# Supplementary Note: Interface Chemistry of a Nanobody on an HMA Domain Protein

## The covered surface

The binder covers a face of the target built from one side of a helix, the loop that follows it and the start of the next strand, bordered by two further loops. The surface is mixed, with acidic side chains and exposed backbone beside small nonpolar patches. The target is an HMA domain-containing protein from Prolixibacteraceae, and the binder is a nanobody. Every structure and every binding effect described here was computed, not measured.

Target sequence: MKTSLLLSLFILIAVACNQKDTKTAPEKAVADIELVYHVEGMTCDHCEMSIQKGVNELEGIAEVQANHEDSTTRVVYNPSVTDPGKIMAAIEKRGYRVVK

Starting binder sequence: QVQLVESGGGSAQPGGSLRLSCAVSGSLSGLKAMGWFRQAPGKQRELVARIYKRSGTTNYADSVKGRFTISRDNGWNTVYLQSNSLKPEDSAVYYCNVIKYNEDTLLNDHYWGQGTQVTVSS

Computed backbone of the complex, before any changes:
């Protein structure tokens, strides 16, 4: 029988196959949450890239995909690390308006 | 590109321990997080533990809190899952996962290992 004492670690914790395809959407983990924001002011691919860059500066983002054709930004995030308000603020910091 | 190879799986008795390792080779440019997922037959793949590069923050599924510990070496070339107090419901294929931000596409890329089987006898 193996004995392993890891009690102190609680305090510190402080708790695919084929690459031929271009990046597929990440497989959503049970703990991560998907949220879709409606975002005004996206008119082109450059707008999408700006939103994606801004949101990806947050920790806890597994995926962000902005789409100017339907005015959406889909985010998959870890709710123990970030939250919908921080994500919305990141989008708005790039100069776009999140519609509630 | 990044390649991930898991090791350390195998059979355990209830209450036993296993230490899983994931060897990470290739560029770590843009590394955001490393983690462990598991999938039992007929079930969805679920997050077990994740560690974030910037903050060092760790995150665990409720079902493993207090029993499992994620860690890594200083260079992020290996991520570990110390799995203690194992239960039959911990039996699954365990997958290593790496998230990297791609500065060319401005998207996150996910990389997965081939998996290592953990079997805890009932």
């Amino acid at each position: 029988m193996k004995t392993s004492l890891l009690l102190s670690l609680f305090i510190l914790i402080a708790v695919a196959c084929n690459q031929k395809d271009t990046k597929t959407a990440p497989e959503k983990a049970v703990a991560d949450i998907e949220l879709v924001y409606h975002v005004e002011g996206m008119t082109c691919d450059h707008c999408e890239m700006s939103i994606q860059k801004g949101v990806n500066e947050l920790e806890g983002i597994a995926e962000v995909q902005a789409n100017h054709e339907d005015s959406t930004t889909r985010v998959v995030y870890n709710p123990s690390v970030t939250d919908p308000g921080k994500i919305m603020a990141a989008i708005e910091k790039r100069g776009y308006r999140v519609v509630k | 590109q990044v390649q991930l190879v898991e090791s350390g799986g195998g059979s355990a008795q209830p209450g036993g321990s296993l230490r899983l390792s994931c060897a990470v080779s290739g560029s770590l440019s843009g590394l955001k997080a490393m983690g462990w997922f598991r999938q039992a037959p007929g079930k969805q793949r679920e997050l077990v533990a994740r560690i974030y590069k910037r903050s060092g923050t760790t995150n665990y599924a409720d079902s493993v809190k207090g029993r499992f510990t994620i860690s890594r070496d200083n260079g992020w070339n290996t991520v570990y899952l110390q799995s203690n107090s194992l239960k039959p419901e911990d039996s699954a294929v365990y997958y290593c996962n790496v998230i990297k931000y791609n500065e060319d596409t401005l998207l996150n890329d996910h990389y997965w290992g081939q998996g290592t089987q953990v079997t805890v006898s009932s």

On the target, the helix contributes M49, Q52, K53, N56 and E57, the loop L58 to I61, and the strand A62 onward. D32 and V30 lie on one bordering loop, S80 and V81 on the other, next to N78. In the starting design, binder CDR2 met D32, E59 and N78, while CDR1 and CDR3 met the helix and A62. Each variant below is compared with the running best, at first the starting design.

## CDR2 facing D32 and G60

One variant combined R50→Y + Y52→T. R50 had formed a salt bridge with target D32; Y52 had packed on E59, G60 and V81 and hydrogen-bonded to N78. In our computational screen, R50→Y + Y52→T was predicted to weaken binding, by a wide margin, and the running best was kept. The new pose was too uncertain for its contacts to be read. Loss of the positive charge opposite D32 is a plausible contributor, but the two mutations cannot be separated.

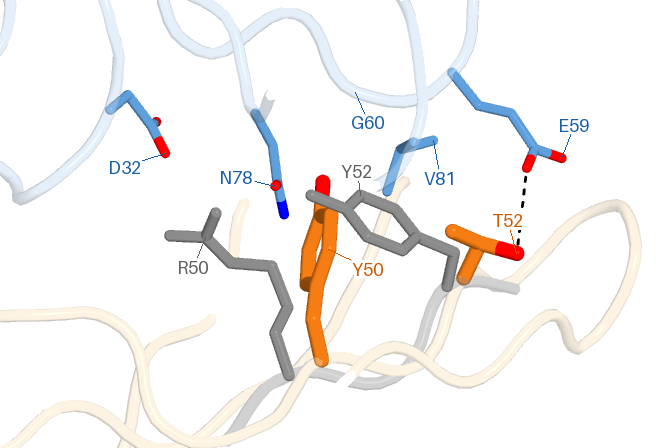
Close-up of R50→Y and Y52→T near target residues D32, E59, G60, N78 and V81, with old side chains gray, new ones orange and the target's residues blue. The close-ups each come from a single predicted structure, whose polar contacts are dashed; a bond that most other predictions lack is treated as absent in the text.

## CDR1 and CDR3 along the helix

The variant N102→D + H110→M changed two CDR3 positions. N102 had no lasting contact with the target, whereas the H110 side chain hydrogen-bonded to the backbone of A62. The way I see it, N102→D + H110→M was a predicted loss for binding, and neither mutation was carried forward. D102 and M110 both lacked steady contacts, the pose shifted, and binder K32 lost its bond to the N56 side chain. Methionine is a poor hydrogen-bonding substitute for histidine, which may account for part of the loss.

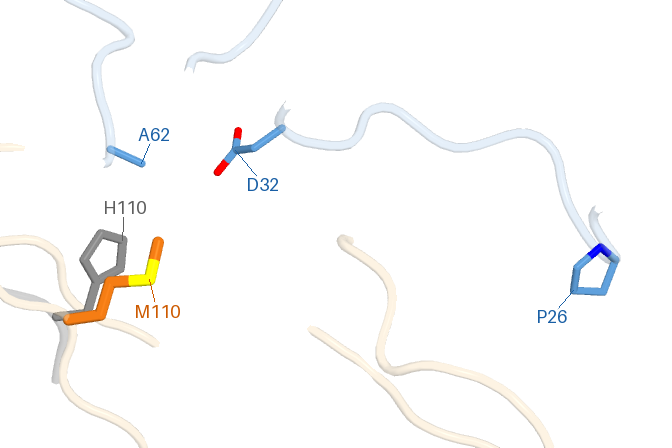
Close-up of H110→M, with target residues P26, D32 and A62 drawn.

K32→R + L106→F paired CDR1 with CDR3. The K32 side chain had hydrogen-bonded to both the side chain and the backbone of N56, and L106 had packed on M49. Summary line: K32→R + L106→F and predicted binding to the target. Direction: upward. Both mutations entered the running best. In a shifted pose, R32 bonded to the backbones of N56 and L58, though no longer to the N56 side chain. F106 packed on M49 and K53, and its own backbone bonded to N56. Y52 now packed on N78, while N108 lost its packing on A62. Phenylalanine's greater size may have helped on the helix, but arginine's share is unresolved.

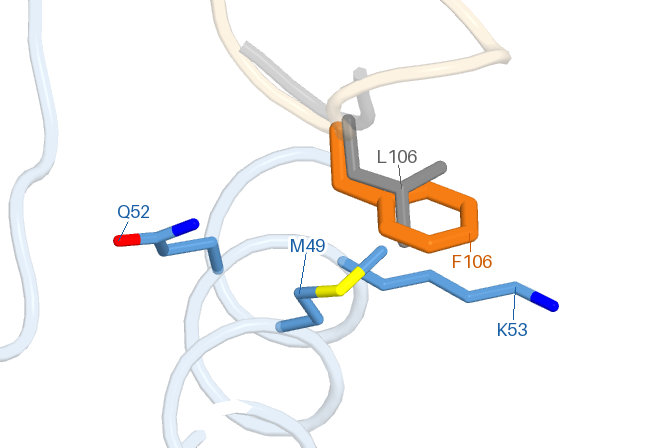
Close-up of L106→F, with the old binder laid onto the new pose and target residues M49, Q52 and K53 drawn.

K53→T + T105→N altered two binder residues at the margin of the interface: K53 lightly touched target E59, and T105 lightly touched Q52. K53→T + T105→N was a predicted gain for binding, and both mutations were carried forward. T53 still made only slight contact with E59, while N105 gained a backbone hydrogen bond to Q52. Elsewhere, R32 packed on and bonded to the N56 side chain, and N108 again packed on A62. Because the new N105 bond came from its backbone, side-chain chemistry does not directly explain the gain.

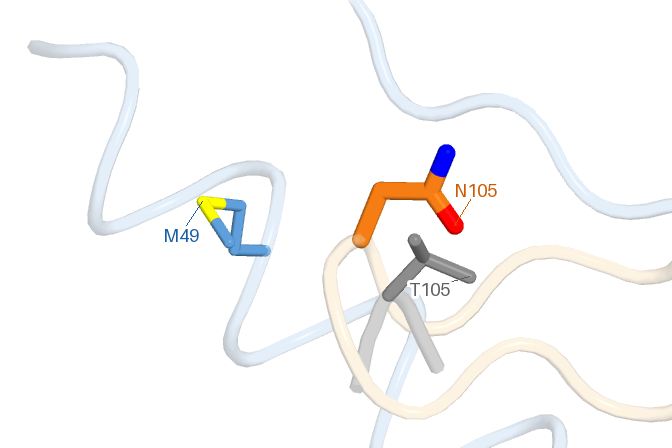
Close-up of T105→N, with target residue M49 drawn.

## CDR2 at E57 and E59, with CDR3 at N56 and A62

R54→L + Y101→F came next. The R54 side chain had hydrogen-bonded to the backbone of E57 and packed on E59, and its backbone had also bonded to E59. Y101 had packed on N56. In our computational screen, R54→L + Y101→F was predicted to weaken binding severely, so the running best stood. L54 kept its packing and backbone bond at E59 but lost the bond to E57. F101 still packed on N56, yet the pose shifted and R32 lost its contacts with the N56 side chain. An uncharged, nonpolar leucine probably suits this acidic area less well than arginine.

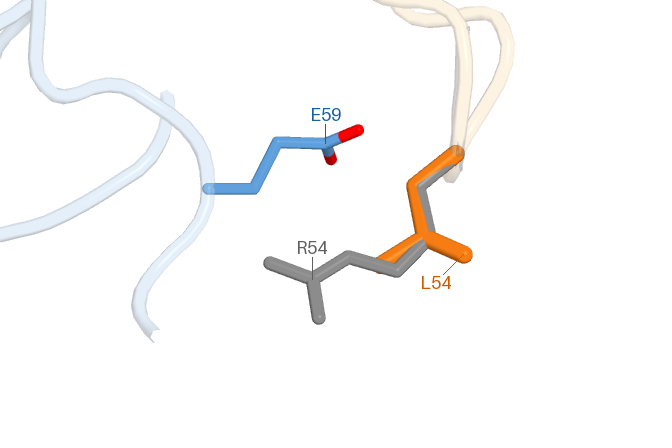
Close-up of R54→L, with the old binder laid onto the new pose and target residue E59 drawn.

S55→G + T57→D changed two nearby CDR2 positions. S55 had bonded to E59 through both its side chain and its backbone; T57 had only grazed V81. The way I see it, S55→G + T57→D was a large predicted loss for binding, and the running best was retained. G55 had no steady contact, although D57 packed on V81. The shifted pose gave Y52 a bond to D32, R54 a salt bridge with E59, and N59 packing on A31. It cost R32 its bond to L58 and Y52 its packing on E59 and bond to N78. Glycine has no side chain to replace serine's hydrogen bond, a likely part of the cause.

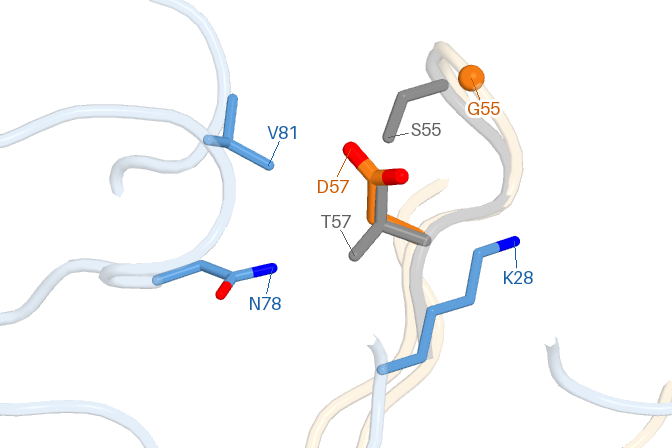
Close-up of S55→G and T57→D, with the old binder laid onto the new pose and target residues K28, N78 and V81 drawn.

R54→H + N108→T joined CDR2 to CDR3. R54 had the E57 and E59 contacts already described. The N108 side chain had bonded to the N56 side chain and to the backbones of I61 and A62, and had packed on A62. Summary line: R54→H + N108→T and predicted binding to the target. Direction: downward, and steeply. Neither mutation was kept. H54 retained its E59 contacts but not the bond to E57; T108 retained only its A62 contacts; R32 no longer packed on N56. Threonine's hydroxyl offers less hydrogen-bonding capacity than asparagine's amide, which fits the lost bonds.

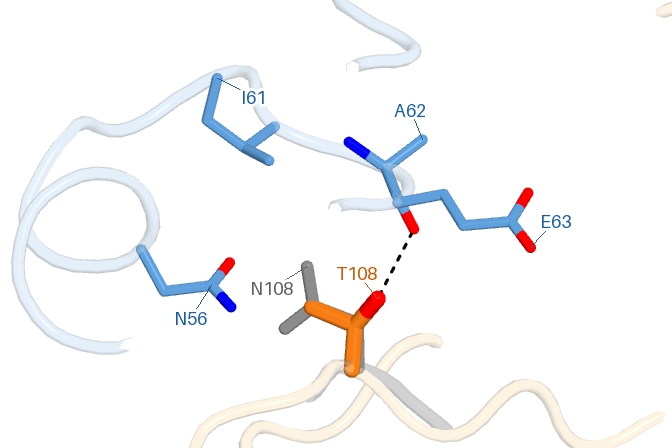
Close-up of N108→T, with target residues N56, I61, A62 and E63 drawn.

R32→H + Y101→S affected two binder residues beside N56. R32 had bonded to the N56 side chain and to the backbones of N56 and L58, while also packing on N56, as did Y101. R32→H + Y101→S was a large predicted loss for binding, leaving the running best unchanged. In a shifted pose, H32 bonded only to the backbone of I61, and S101 made slight contact with N56. Both replacements are smaller, which probably left N56 less well covered.

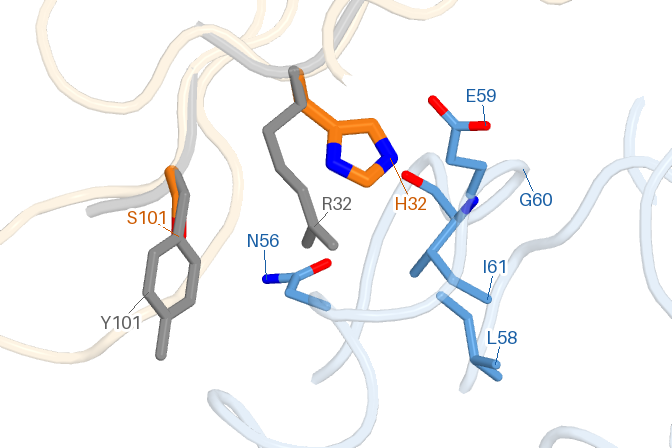
Close-up of R32→H and Y101→S, with the old binder laid onto the new pose and target residues N56, L58, E59, G60 and I61 drawn.

R54→K + T58→P left a positive charge at position 54. R54 had bonded to E57 and E59, whereas T58 had no steady target contact. In our computational screen, R54→K + T58→P was predicted to weaken binding, and neither mutation was adopted. K54 packed on E59 without the earlier hydrogen bonds, P58 packed on A25, and the pose shifted. Lysine has less hydrogen-bonding capacity than arginine, so charge alone may not be enough here, though proline could also have contributed.

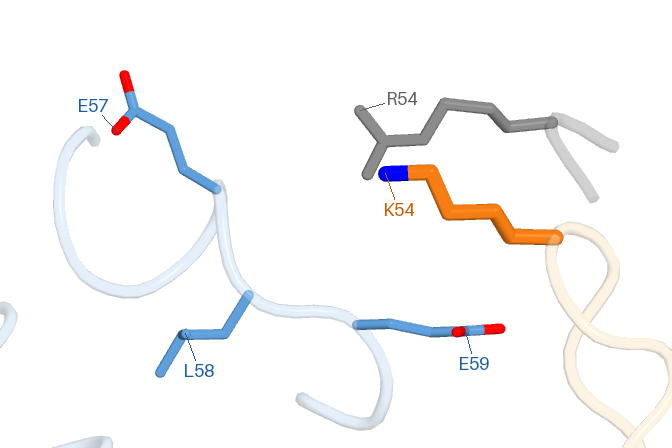
Close-up of R54→K, with target residues E57, L58 and E59 drawn.

D104→E + N108→S changed CDR3 alone. D104 had lightly touched M49, and N108 had linked N56, I61 and A62. The way I see it, D104→E + N108→S was a predicted loss for binding, and the running best remained in place. E104 behaved much as D104 had. S108 kept its bond to N56 but lost those to I61 and A62 and its packing on A62, while R32 stopped packing on N56. Serine's smaller side chain may reach fewer of these partners.

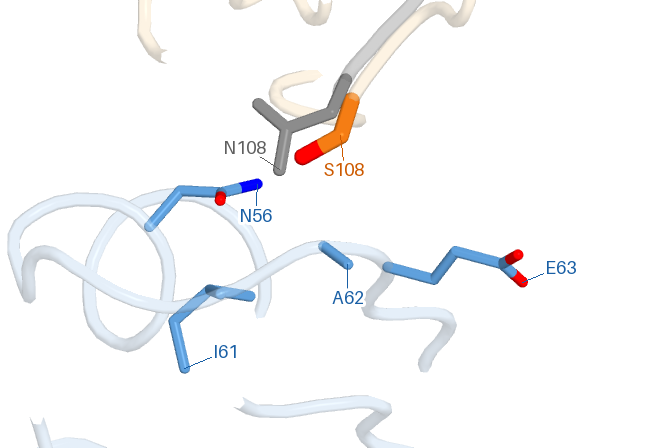
Close-up of N108→S, with target residues N56, I61, A62 and E63 drawn.

## The CDR2 edge near V30 and V81

T58→K + N59→L changed neighboring CDR2 residues. T58 had no steady contact, and N59 had hydrogen-bonded to N78 and S80. Summary line: T58→K + N59→L and predicted binding to the target. Direction: upward. Both mutations joined the running best. K58 still made no steady contact, but L59 packed on V30, N78 and V81, and binder L47 also packed on V30. There were costs: Y52 lost its bond to N78, R54 lost its backbone bond to E59, and binder D62 came close to the like-charged E27. Nonpolar leucine plausibly suits the two valines better than asparagine did.

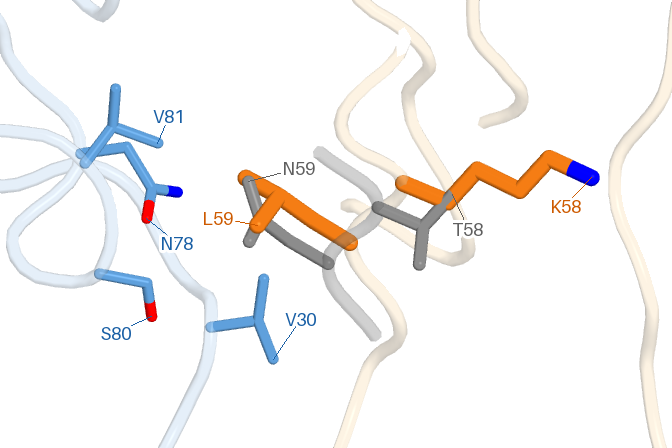
Close-up of T58→K and N59→L, with target residues V30, N78, S80 and V81 drawn.

Y52→D + I99→L followed. Y52 had packed on E59, G60 and V81, and I99 on A62. Y52→D + I99→L was a large predicted loss for binding, and both mutations were dropped. D52 only brushed G60, while L99 still packed on A62. The pose shifted: R54 bonded to the L58 backbone, T57 packed on V81 and L59 on A31, but R32 lost its packing on N56 and bond to L58, and L47 left V30. A small, negatively charged residue near E59 is a likely liability.

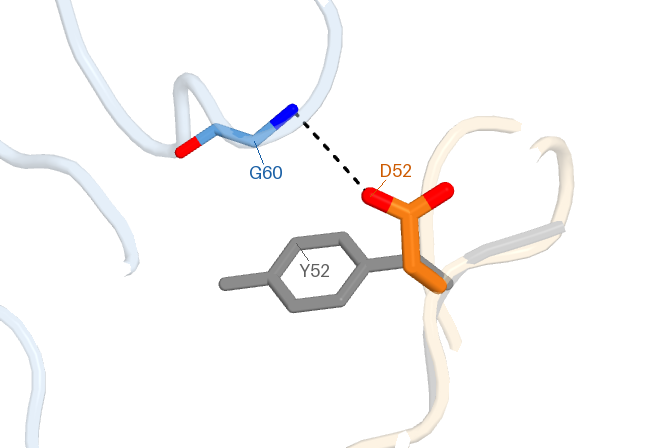
Close-up of Y52→D, with the old binder laid onto the new pose and target residue G60 drawn.

## E59, the helix and A62

In S55→G + N105→L, S55 had made its two bonds to E59, and N105 a backbone bond to Q52. In our computational screen, S55→G + N105→L was predicted to weaken binding greatly, so the running best held. G55 lost its steady contacts, whereas L105 kept the backbone bond. With the pose shifted, R32 lost its bond to L58, L47 its packing on V30, and Y52 its packing on E59. The missing serine hydroxyl again offers a reasonable partial explanation.

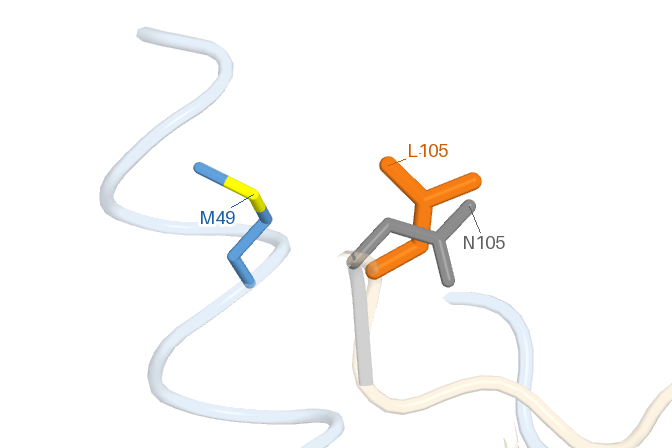
Close-up of N105→L, with the old binder laid onto the new pose and target residue M49 drawn.

L59→I + F106→T changed two nonpolar contacts. L59 had packed on V30, N78 and V81; F106 had packed on M49, Q52 and K53 and formed a backbone bond to N56. The way I see it, L59→I + F106→T was a predicted non-event for binding, and the running best was not replaced. I59 made only light contact with N78, S80 and V81, while T106 packed on M49 and formed a backbone bond to Q52. R54 regained its backbone bond to E59, D62 packed on A29, and Y101 bonded to the N56 backbone. L47 lost V30, I99 lost A62, and N105 lost Q52. Gains and losses may have offset each other.

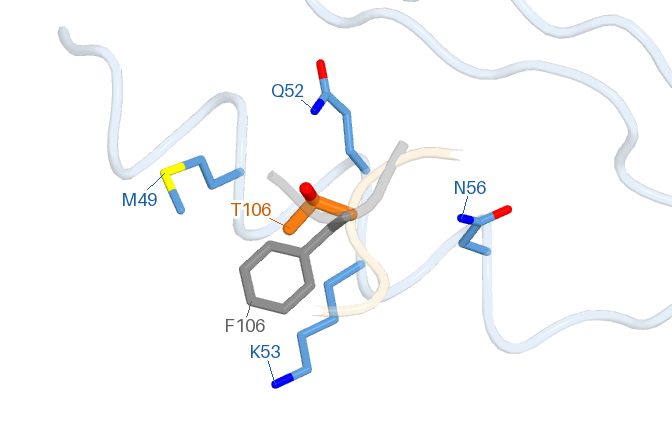
Close-up of F106→T, with target residues M49, Q52, K53 and N56 drawn.

S55→I + I99→L again involved the contacts with E59 and A62. S55 had bonded to E59, and I99 had packed on A62. Summary line: S55→I + I99→L and predicted binding to the target. Direction: downward, by a large amount. The running best was unchanged. I55 only skimmed E59, while L99 still packed on A62. Binder K65 bonded to the E27 backbone, and D62 no longer sat close to E27. Isoleucine's side chain cannot hydrogen-bond to E59, a probable contributor.

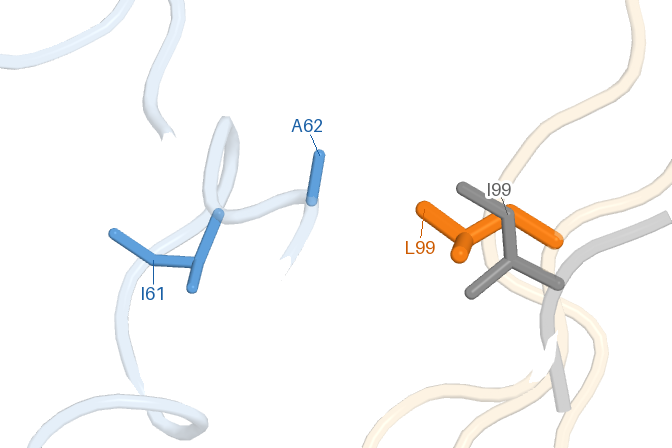
Close-up of I99→L, with target residues I61 and A62 drawn.

S55→G + N108→S removed the side chain that bonded to E59 and shortened the one that linked N56, I61 and A62. S55→G + N108→S was a large predicted loss for binding, and neither mutation was accepted. The modelled pose was too unsure to show which contacts survived, so any structural reason remains open.

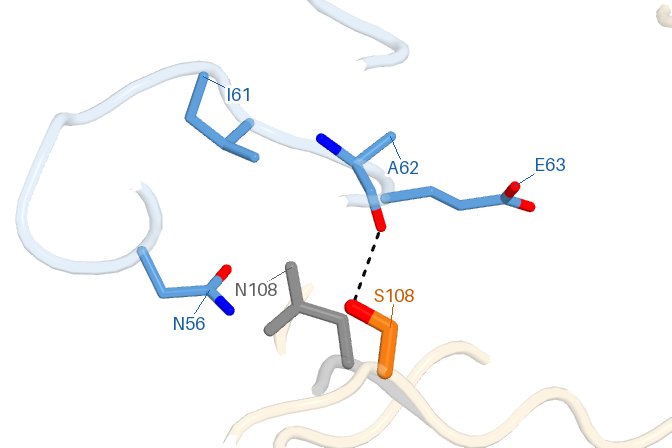
Close-up of N108→S, with target residues N56, I61, A62 and E63 drawn.

## The overall best design

The overall best carried K32→R, K53→T, T58→K, N59→L, T105→N and L106→F. It was predicted to bind far better than the starting design, with a confidently modelled interface.

Final binder sequence: QVQLVESGGGSAQPGGSLRLSCAVSGSLSGLRAMGWFRQAPGKQRELVARIYTRSGTKLYADSVKGRFTISRDNGWNTVYLQSNSLKPEDSAVYYCNVIKYNEDNFLNDHYWGQGTQVTVSS

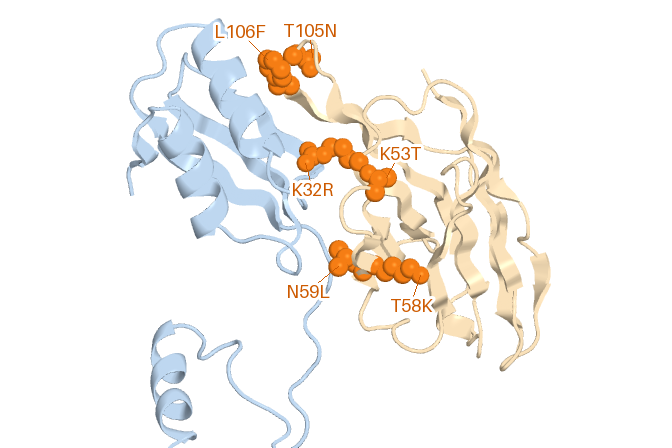
The whole final complex, with the target pale blue, the binder pale orange and the side chains that differ from the start shown as orange spheres.

## What this target wants from a binder

The predictions favored arginine at binder position 32, covering N56 and reaching the L58 backbone. They also favored keeping R50 opposite D32, and R54 beside E57 and E59. At position 54, leucine, histidine and lysine all appeared in weaker variants, though always with a second mutation.

S55 had the most consistent support: every variant replacing it, with glycine or isoleucine, was predicted to be far weaker. A small side chain able to hydrogen-bond to E59 seems best. Y52 calls for a broad aromatic side chain over E59, G60 and V81; threonine and aspartate both accompanied large losses.

In CDR3, N108 should remain an amide linking N56, I61 and A62, since threonine and serine appeared only in weaker variants. Y101 and H110 are also safer kept, on thinner evidence. I99→L kept its packing on A62, but its own effect was never isolated.

Nonpolar side chains look suitable at 59, near V30 and V81, and at 106, on the helix. Neither requirement is strict, because L59→I + F106→T left predicted binding unchanged. The main things to avoid are negative charge near E59, loss of the hydrogen-bonding side chains at 54, 55 and 108, and small replacements beside N56.